Substitutions in a minibinder against Nonlabens thymidylate synthase

The target is thymidylate synthase from Nonlabens.

Target sequence: MTSTNYFKKYEYPNAELLCYDNYVIGKVHEGATVDTELAMRMLTDVNESYKDKKVIFISNRKFGYSVDPKVYKLVNPKKLIGIAIVGHTKEQKIQATIEQTLYSGSFGFFDSLDKAIAWAHSFFPELRNSSTG

Starting binder sequence: NEEYPVDDSQTKEDLIFIAIKVLGELSEIRKNGKNSKEAKKLEKRAKKTLRQVKKQYKKKGFDDLVPLLD

Predicted structure:
């Protein structure tokens, strides 16, 4: 899989987003923090690229960066319906577990980007067909 | 590599943010373990900060994240 499969790329001073059909992959540079200002810029750009489409956000944490917890107050879980964290260390898994308590939608931690992408795909081709509630 | 003071003025969200930042730094320290003496010093400081966050978190009456800060 090459990066040419995304339809839009956003670049920020310390981060980037790659927009795919139903998921967006975010990557933050080493040592950076995603504060509310950066998060609002990212969410605004995602909203512009996806309009009314539901989307999965994949946070590819190649580096041990951090996210301000207030960012999760800005997320609309009806539009951004799932968050996947890709990480490799127990510290990143602990970070993800903490962040999961702040997010009300579907949340997963994965040790590879491919697993996160597979998880994101599961939201769209195979909708849960449970009309019995 | 940064120091994060922990004191009574910080809110629940401030404490969570400090924990998240320190965990991110610990993750990087582990990857850079090739400088083991310096890495151990930074790791010790990070663990001390997490203990301080845990203590303040409990002091403010919160315990939902305490097991994660051990």
């Amino acid at each position: 899989m090459t990066s040419t499969n995304y339809f839009k790329k956003y670049e920020y001073p310390n981060a980037e987003l790659l927009c795919y059909d139903n998921y967006v992959i975010g990557k933050v540079h080493e040592g950076a923090t995603v504060d509310t200002e950066l998060a609002m810029r990212m969410l605004t750009d995602v909203n512009e690229s996806y309009k009314d489409k539901k989307v999965i956000f994949i946070s590819n944490r190649k580096f041990g960066y951090s996210v301000d917890p207030k960012v999760y107050k800005l997320v609309n879980p009806k539009k951004l319906i799932g968050i996947a964290i890709v990480g490799h260390t127990k510290e990143q898994k602990i970070q993800a577990t903490i962040e999961q308590t702040l997010y009300s939608g579907s949340f997963g931690f994965f040790d590879s980007l491919d697993k996160a992408i597979a998880w994101a795909h599961s939201f769209f081709p195979e909708l849960r067909n449970s009309s019995t509630g | 590599n940064e120091e994060y003071p922990v004191d009574d003025s910080q809110t629940k969200e401030d404490l969570i943010f400090i924990a998240i930042k320190v965990l991110g730094e610990l993750s990087e320290i582990r990857k850079n373990g090739k400088n083991s003496k310096e890495a151990k010093k930074l790791e010790k400081r990070a663990k001390k900060t997490l203990r301080q966050v845990k203590k303040q978190y409990k002091k403010k009456g919160f315990d939902d994240l305490v097991p994660l800060l051990d």

None of these binders has been made or assayed, so all structures and binding effects are predictions.

1. The first design changes the binder's Glu13 to Leu, Lys21 to Thr and Gly24 to Tyr, all in helix 1. Predicted affinity is lower, and the starting sequence remains the working design. Position 13 trades a salt bridge with target Lys73 for packing against target Pro69 and Lys70. Thr21 gains a hydrogen bond to target Ser66, and Tyr24 lies against target Gly64 and Tyr65. However, binder Ile20 loses its backbone hydrogen bond to target Gln95. A large ring in place of glycine may shift the helix, though its effect is not isolated.

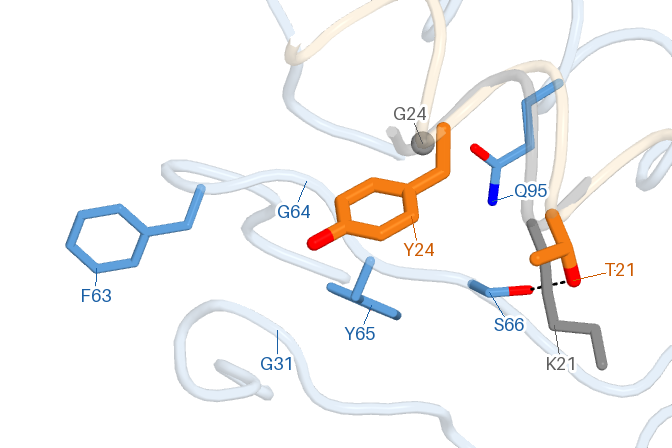
Binder Gly24 to Tyr and Lys21 to Thr, with old side chains gray, new ones orange, and target residues, including Gly64, Tyr65 and Ser66, blue. Dashes in these pictures mark polar contacts in a single prediction; only those that persist from model to model count as bonds in the text.

2. Binder Phe17 to His and Ser27 to Ala in helix 1 come with Leu65 to Arg in helix 3. Predicted affinity is far lower. In the working design, Phe17 rests on target Thr33, Asp68 and Pro69, Ser27 hydrogen-bonds to target Thr89, and Leu65 grazes target Ile98. Alanine lacks the hydroxyl for that bond, and arginine would bring charge toward a nonpolar residue. Either could matter, but the new complex is too uncertain to inspect.

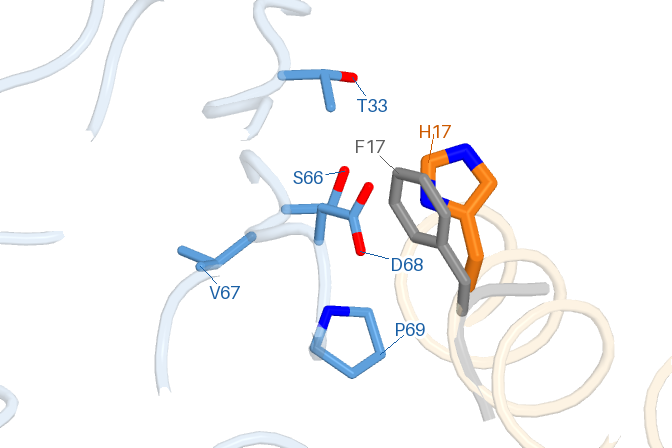
Binder Phe17 to His, overlaid on the earlier pose, beside target Thr33, Asp68 and Pro69.

3. Changing binder Arg30 to Gln, Lys31 to Thr and Leu68 to Glu gives much lower predicted affinity. Gln30 meets target Glu91, while Thr31 swaps a hydrogen bond to the target's Lys62 backbone for one to its Thr89. In helix 3, Glu68 keeps leucine's contact with target Thr97 but not with Ile98, a hydrophobic side chain that plausibly suits a carboxylate poorly. Binder Ile16 also leaves target Pro69, so the cost may be spread widely.

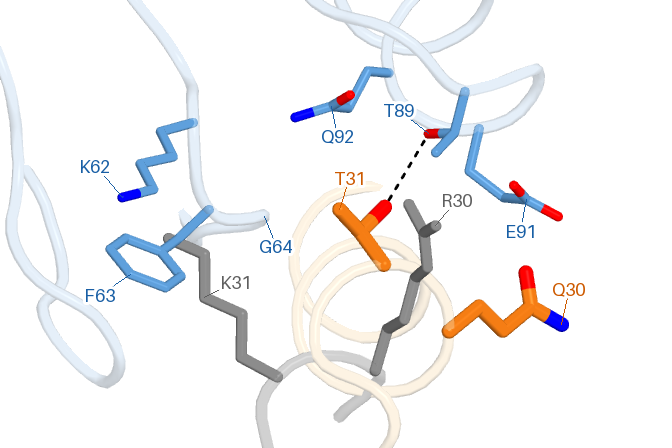
Binder Lys31 to Thr and Arg30 to Gln near target Lys62, Thr89 and Glu91, with the old binder overlaid on the new pose.

4. The next design takes binder Glu13 to Ile, Ile20 to Leu and Asn32 to Ser. Predicted affinity is higher, and all three enter the working design. Ile13 gives up the salt bridge to target Lys73 and settles against target Pro69 and Lys70. Leu20 retains the target's Pro69 and Ile98 and the backbone hydrogen bond to Gln95, while exchanging packing on Ser66 for Gln95 and Glu99. Ser32 makes no lasting contact. Better nonpolar fit at 13, 20 or both is a reasonable inference.

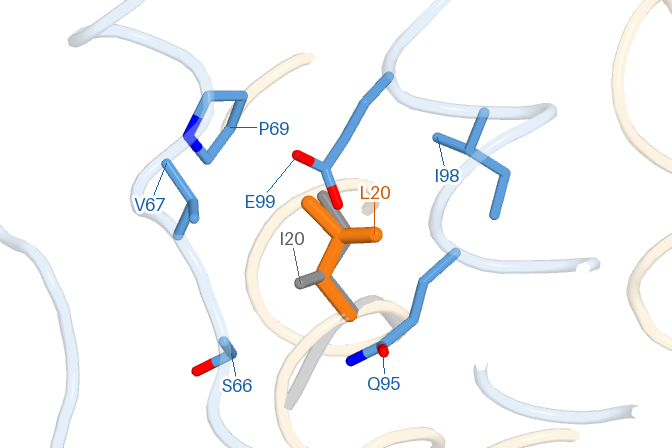
Binder Ile20 to Leu among target Pro69, Gln95, Ile98 and Glu99.

5. With binder Ile13 to Val, Phe17 to Ile and Glu28 to Thr, predicted affinity is far lower. No reliable binding arrangement emerges. Previously, Ile13 and Phe17 both touch target Pro69, and Glu28 hydrogen-bonds to the backbone of target Gly64. All three replacements are shorter and branch at the beta carbon, so they may lack reach or suit the helix less well.

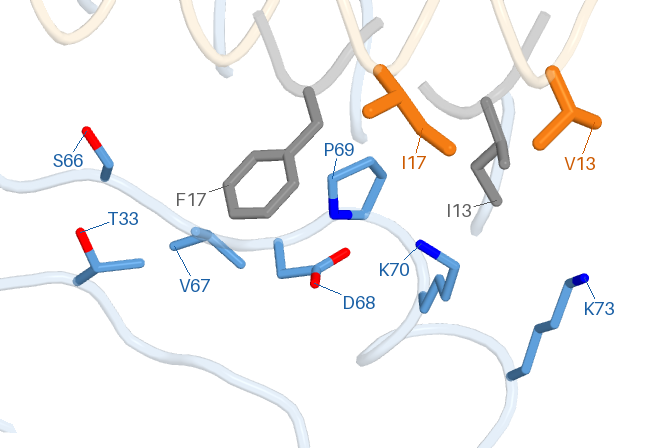
Binder Phe17 to Ile and Ile13 to Val near target Asp68, Pro69 and Lys70.

6. This design combines binder Ile16 to Met, Leu20 to Val and Lys31 to Gly. Its predicted affinity is much lower, and its placement on the target is uncertain. Ile16 normally leans on target Pro69. Valine may be too short to span target Pro69 and Ile98 as Leu20 does, and glycine removes the side chain that reaches the backbone of target Arg61 and Lys62.

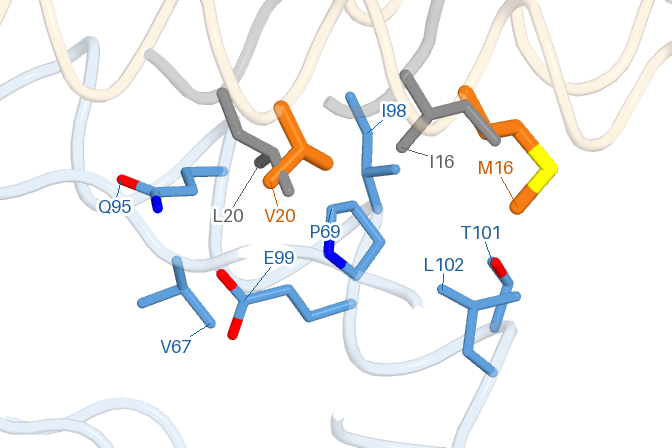
Binder Leu20 to Val and Ile16 to Met beside target Pro69, Ile98 and Leu102.

7. Changing binder Phe17 to Asp, Glu28 to Arg and Asp64 to Lys gives higher predicted affinity, and this becomes the working design. Arg28 keeps the hydrogen bond to the target's Gly64 backbone and lies against target Glu30, where Glu28 had put two negative charges together. Asp17 retains only target Pro69 from the ring's packing partners and sits near the like charge of target Asp68. Lys64 makes no steady contact, while binder Ile16 and Leu68 gain packing on target Ile98. Relief of repulsion at 28 may outweigh a cost at 17, but no substitution can be credited alone.

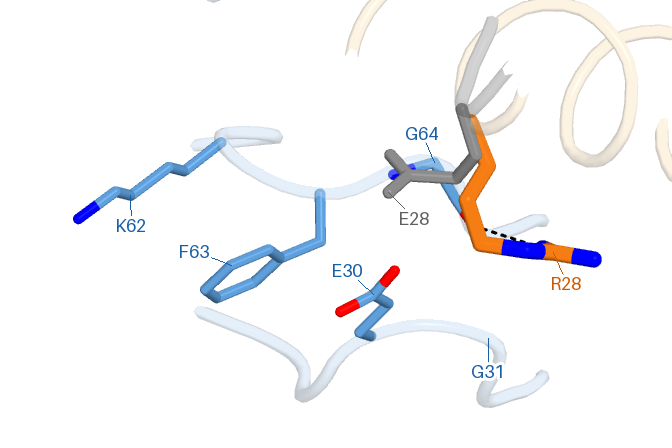
Binder Glu28 to Arg beside target Glu30, Phe63 and Gly64.

8. Next come binder Gly24 to Ala, Pro67 to Gly and Leu68 to Ala. Predicted affinity is far lower. Ala24 adds contact with target Tyr65 and Ser66, and position 67 stays off the interface. Ala68 touches target Ile94 instead of Thr97 and Ile98, and binder Arg28 loses its hydrogen bond to target Gly64. As in design 3, losing leucine's hydrophobic bulk at 68 may contribute.

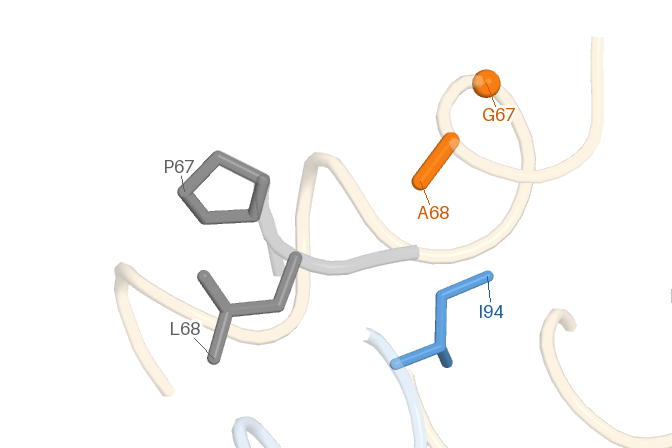
Binder Leu68 to Ala and Pro67 to Gly near target Ile94, with the old binder overlaid on the new pose.

9. Binder Leu20 to Lys, Leu26 to Ser and Lys31 to Gln together make predicted affinity much lower. The new contacts cannot be assigned with confidence. Lysine would place a charge where leucine fits between target Pro69 and Ile98, probably at the cost of shedding water. Serine offers less surface than Leu26 to target Glu91, and glutamine removes the charge near the target's Lys62 backbone.

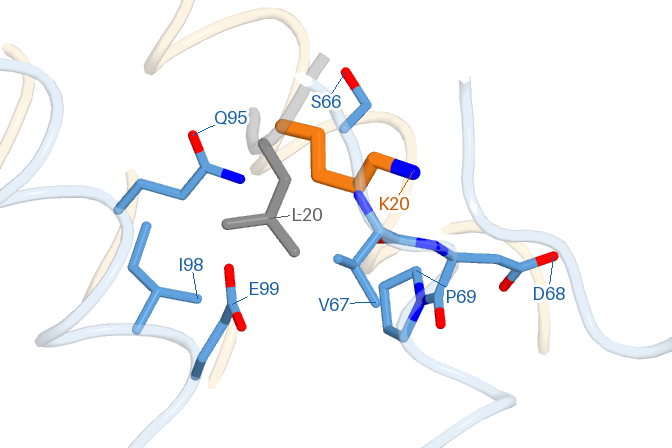
Binder Leu20 to Lys among target Pro69, Gln95 and Ile98.

10. The substitutions here are binder Asp17 to Ser, Gly24 to Ala and Lys31 to Gln. Predicted affinity is about the same, so the working design stays. Ser17 holds target Pro69 without the like charge beside target Asp68, and Ala24 again touches target Tyr65 and Ser66. Gln31 loses target His88 but hydrogen-bonds to the backbone of target Gly64 as well as Lys62. Ala24 and Gln31 appear tolerated, which points toward their companions in designs 8 and 9.

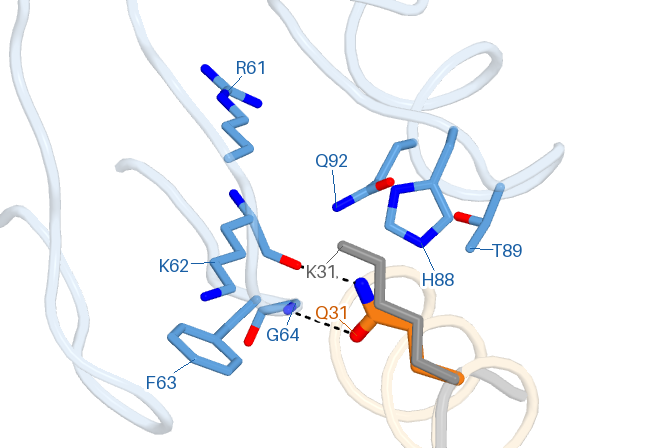
Binder Lys31 to Gln near target Lys62, Gly64 and His88.

11. Binder Ile13 to Leu, Lys31 to Gln and Asp70 to Asn leave predicted affinity essentially unchanged, and none is kept. Leu13 covers target Pro69 as isoleucine does, and terminal position 70 has no steady partner. Gln31 again bonds to the backbone of target Lys62 and Gly64, suggesting that a long hydrogen-bond donor serves here even without a charge.

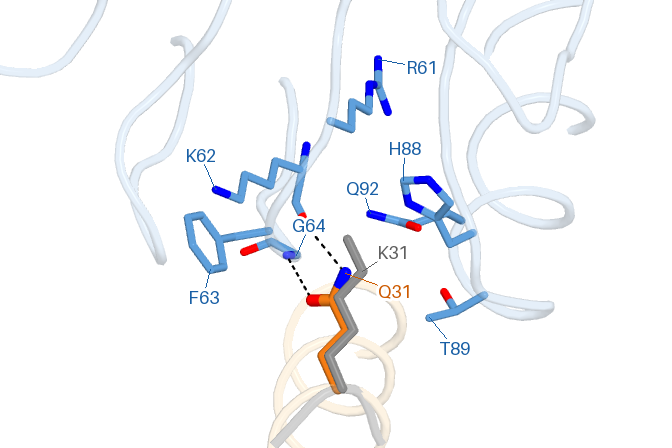
Binder Lys31 to Gln beside target Lys62, Phe63, Gly64 and Thr89.

12. This design changes binder Ile16 to His, Asp17 to Glu and Leu65 to Val. Predicted affinity is far lower. His16 keeps the target's Pro69, Ile98 and Leu102, Glu17 adds a salt bridge to target Lys70, and position 65 remains marginal. Binder Leu68 loses target Ile98, but the contacts alone hardly explain so large a drop. Polar histidine may be a poor match for the hydrophobic patch it touches.

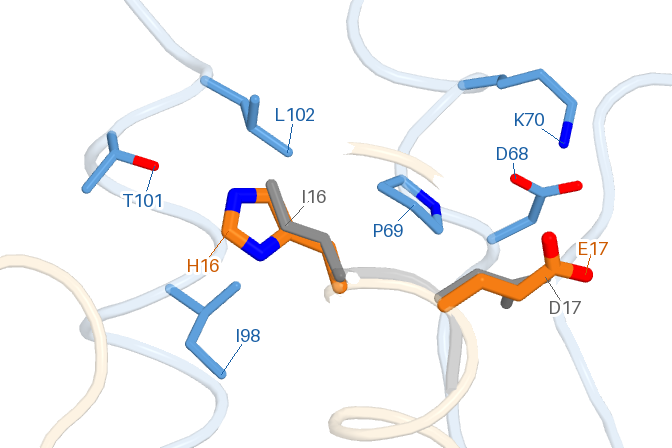
Binder Ile16 to His and Asp17 to Glu near target Pro69, Lys70, Ile98 and Leu102.

13. With binder Leu20 to Met, Gly24 to Ala and Arg30 to Glu, predicted affinity is much lower. Met20 exchanges target Pro69 for Val67 and loses the backbone hydrogen bond to target Gln95. Glu30 on the binder replaces a salt bridge to target Glu91 with a pairing of like charges. Since Ala24 makes the contacts tolerated in design 10, the other two are likelier causes.

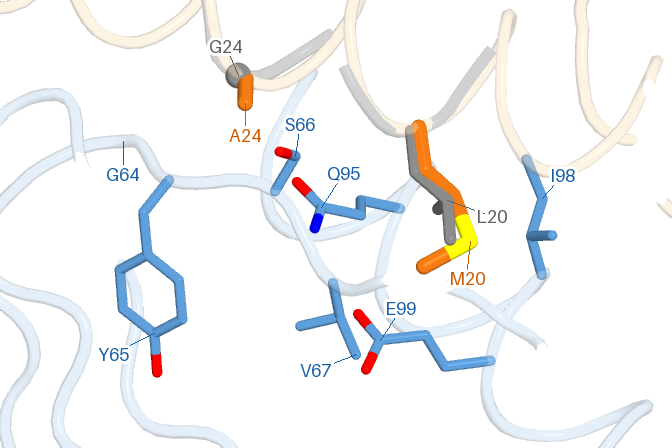
Binder Leu20 to Met and Gly24 to Ala beside target Tyr65, Ser66, Val67 and Gln95.

14. The next design carries binder Ile13 to Gly, Leu20 to Lys and Arg28 to Pro. It has far lower predicted affinity and no dependable bound structure. Glycine removes a side chain that covers target Pro69, lysine brings charge toward target Ile98, and proline cannot copy arginine's bond to target Gly64. Glycine and proline may also destabilize helix 1.

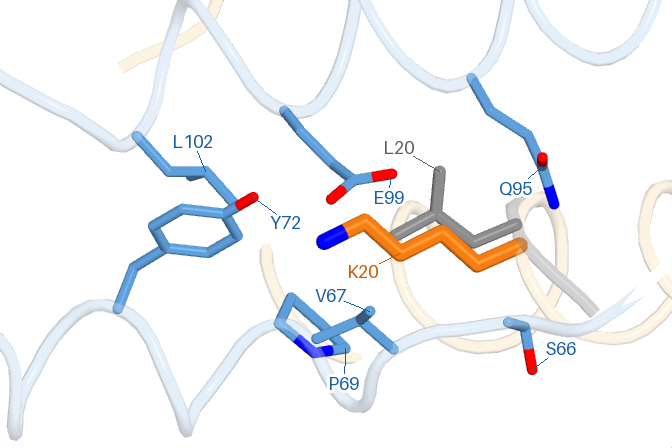
Binder Leu20 to Lys, overlaid on the earlier pose, near target Pro69, Gln95 and Glu99.

15. Taking binder Leu20 to Ala, Arg28 to Val and Arg30 to Met yields much lower predicted affinity. The binder's position is unresolved, leaving only the old contacts as a guide. Alanine would fill little of leucine's space beside target Ile98, valine has no side-chain donor for target Gly64, and methionine cannot form a salt bridge with target Glu91.

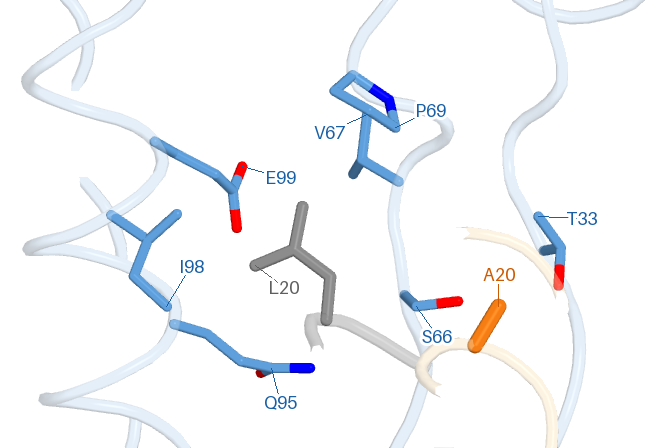
Binder Leu20 to Ala, overlaid on the earlier pose, among target Pro69, Gln95 and Ile98.

16. Binder Ile13 to Gly is now joined by Leu26 to His and Ser27 to Asn. Predicted affinity is far lower, with no trustworthy model of the complex. The original residues meet target Pro69, Glu91 and Thr89, respectively. Nonpolar packing is probably lost at 13 and 26, and asparagine may not reproduce the geometry of serine's hydrogen bond.

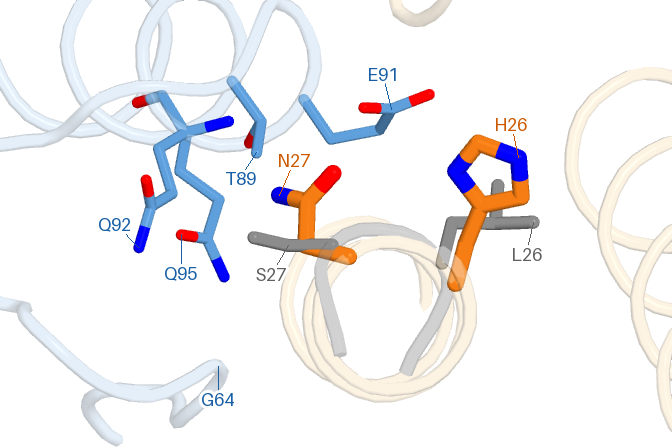
Binder Ser27 to Asn and Leu26 to His, overlaid on the earlier pose, near target Thr89 and Glu91.

17. For binder Ile13 to Val, Asp17 to Val and Leu20 to His, predicted affinity is much lower. All three original residues touch target Pro69, but their replacements cannot be placed reliably. Two valines may weaken the helix, and histidine's rigid, polar ring may fit poorly between target Pro69 and Ile98.

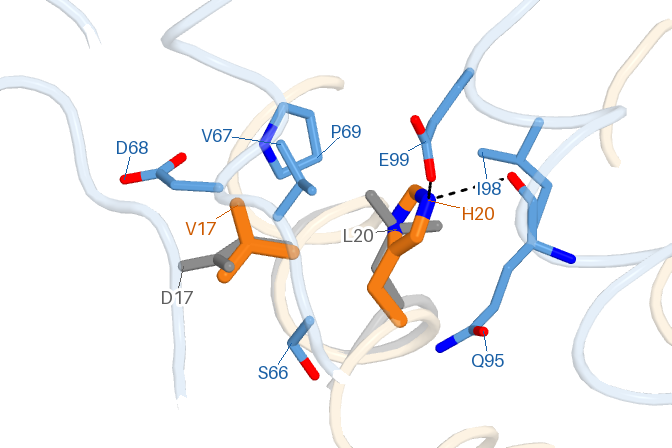
Binder Leu20 to His and Asp17 to Val beside target Asp68, Pro69 and Ile98.

18. This design changes binder Ala19 to Phe, Lys21 to Arg and Arg30 to Val. Predicted affinity is far lower, and the binding geometry is uncertain. Ala19 only brushes target Ile98, as Lys21 does target Thr33 and Ser66. A ring at 19 could crowd the interface or the binder's own fold, while valine forfeits the salt bridge to target Glu91.

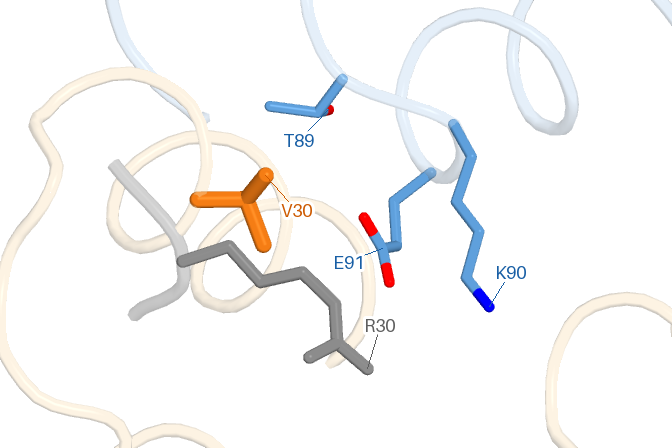
Binder Arg30 to Val, overlaid on the earlier pose, near target Thr89, Lys90 and Glu91.

Design 7 has the best predicted affinity overall. It differs from the starting binder by Glu13 to Ile, Phe17 to Asp, Ile20 to Leu, Glu28 to Arg, Asn32 to Ser and Asp64 to Lys, and its interface is modelled with confidence.

Final sequence: NEEYPVDDSQTKIDLIDIALKVLGELSRIRKSGKNSKEAKKLEKRAKKTLRQVKKQYKKKGFDKLVPLLD

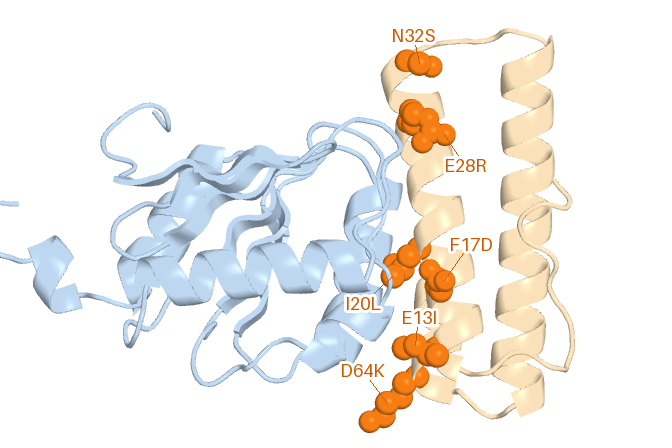
The final complex, with the target pale blue, the binder pale orange and side chains that differ from the start as orange spheres.

The predictions favor a binder whose first helix lays aliphatic side chains across target Pro69 and Ile98: Ile or Leu at 13, Ile at 16 and Leu at 20. Binder Leu23 and Leu26 extend this surface toward target Glu91, and Leu68 supports it from helix 3. Position 17 appears not to need a ring, accepting Asp or Ser, while 24 accommodates Gly or Ala.

Farther along the helix, the predictions favor polar partners: Ser27 for target Thr89, Arg28 for target Glu30 and Gly64, Arg30 for target Glu91, and Lys or Gln at 31 for the target's Lys62 backbone.

They disfavor designs that shrink the hydrophobic side chains or make them polar, put acids at 28 or 30, or add glycine or proline to helix 1. Every design replacing binder Leu20 has far lower predicted affinity, making it the clearest residue to preserve, although each of these preferences is inferred from substitutions made in groups.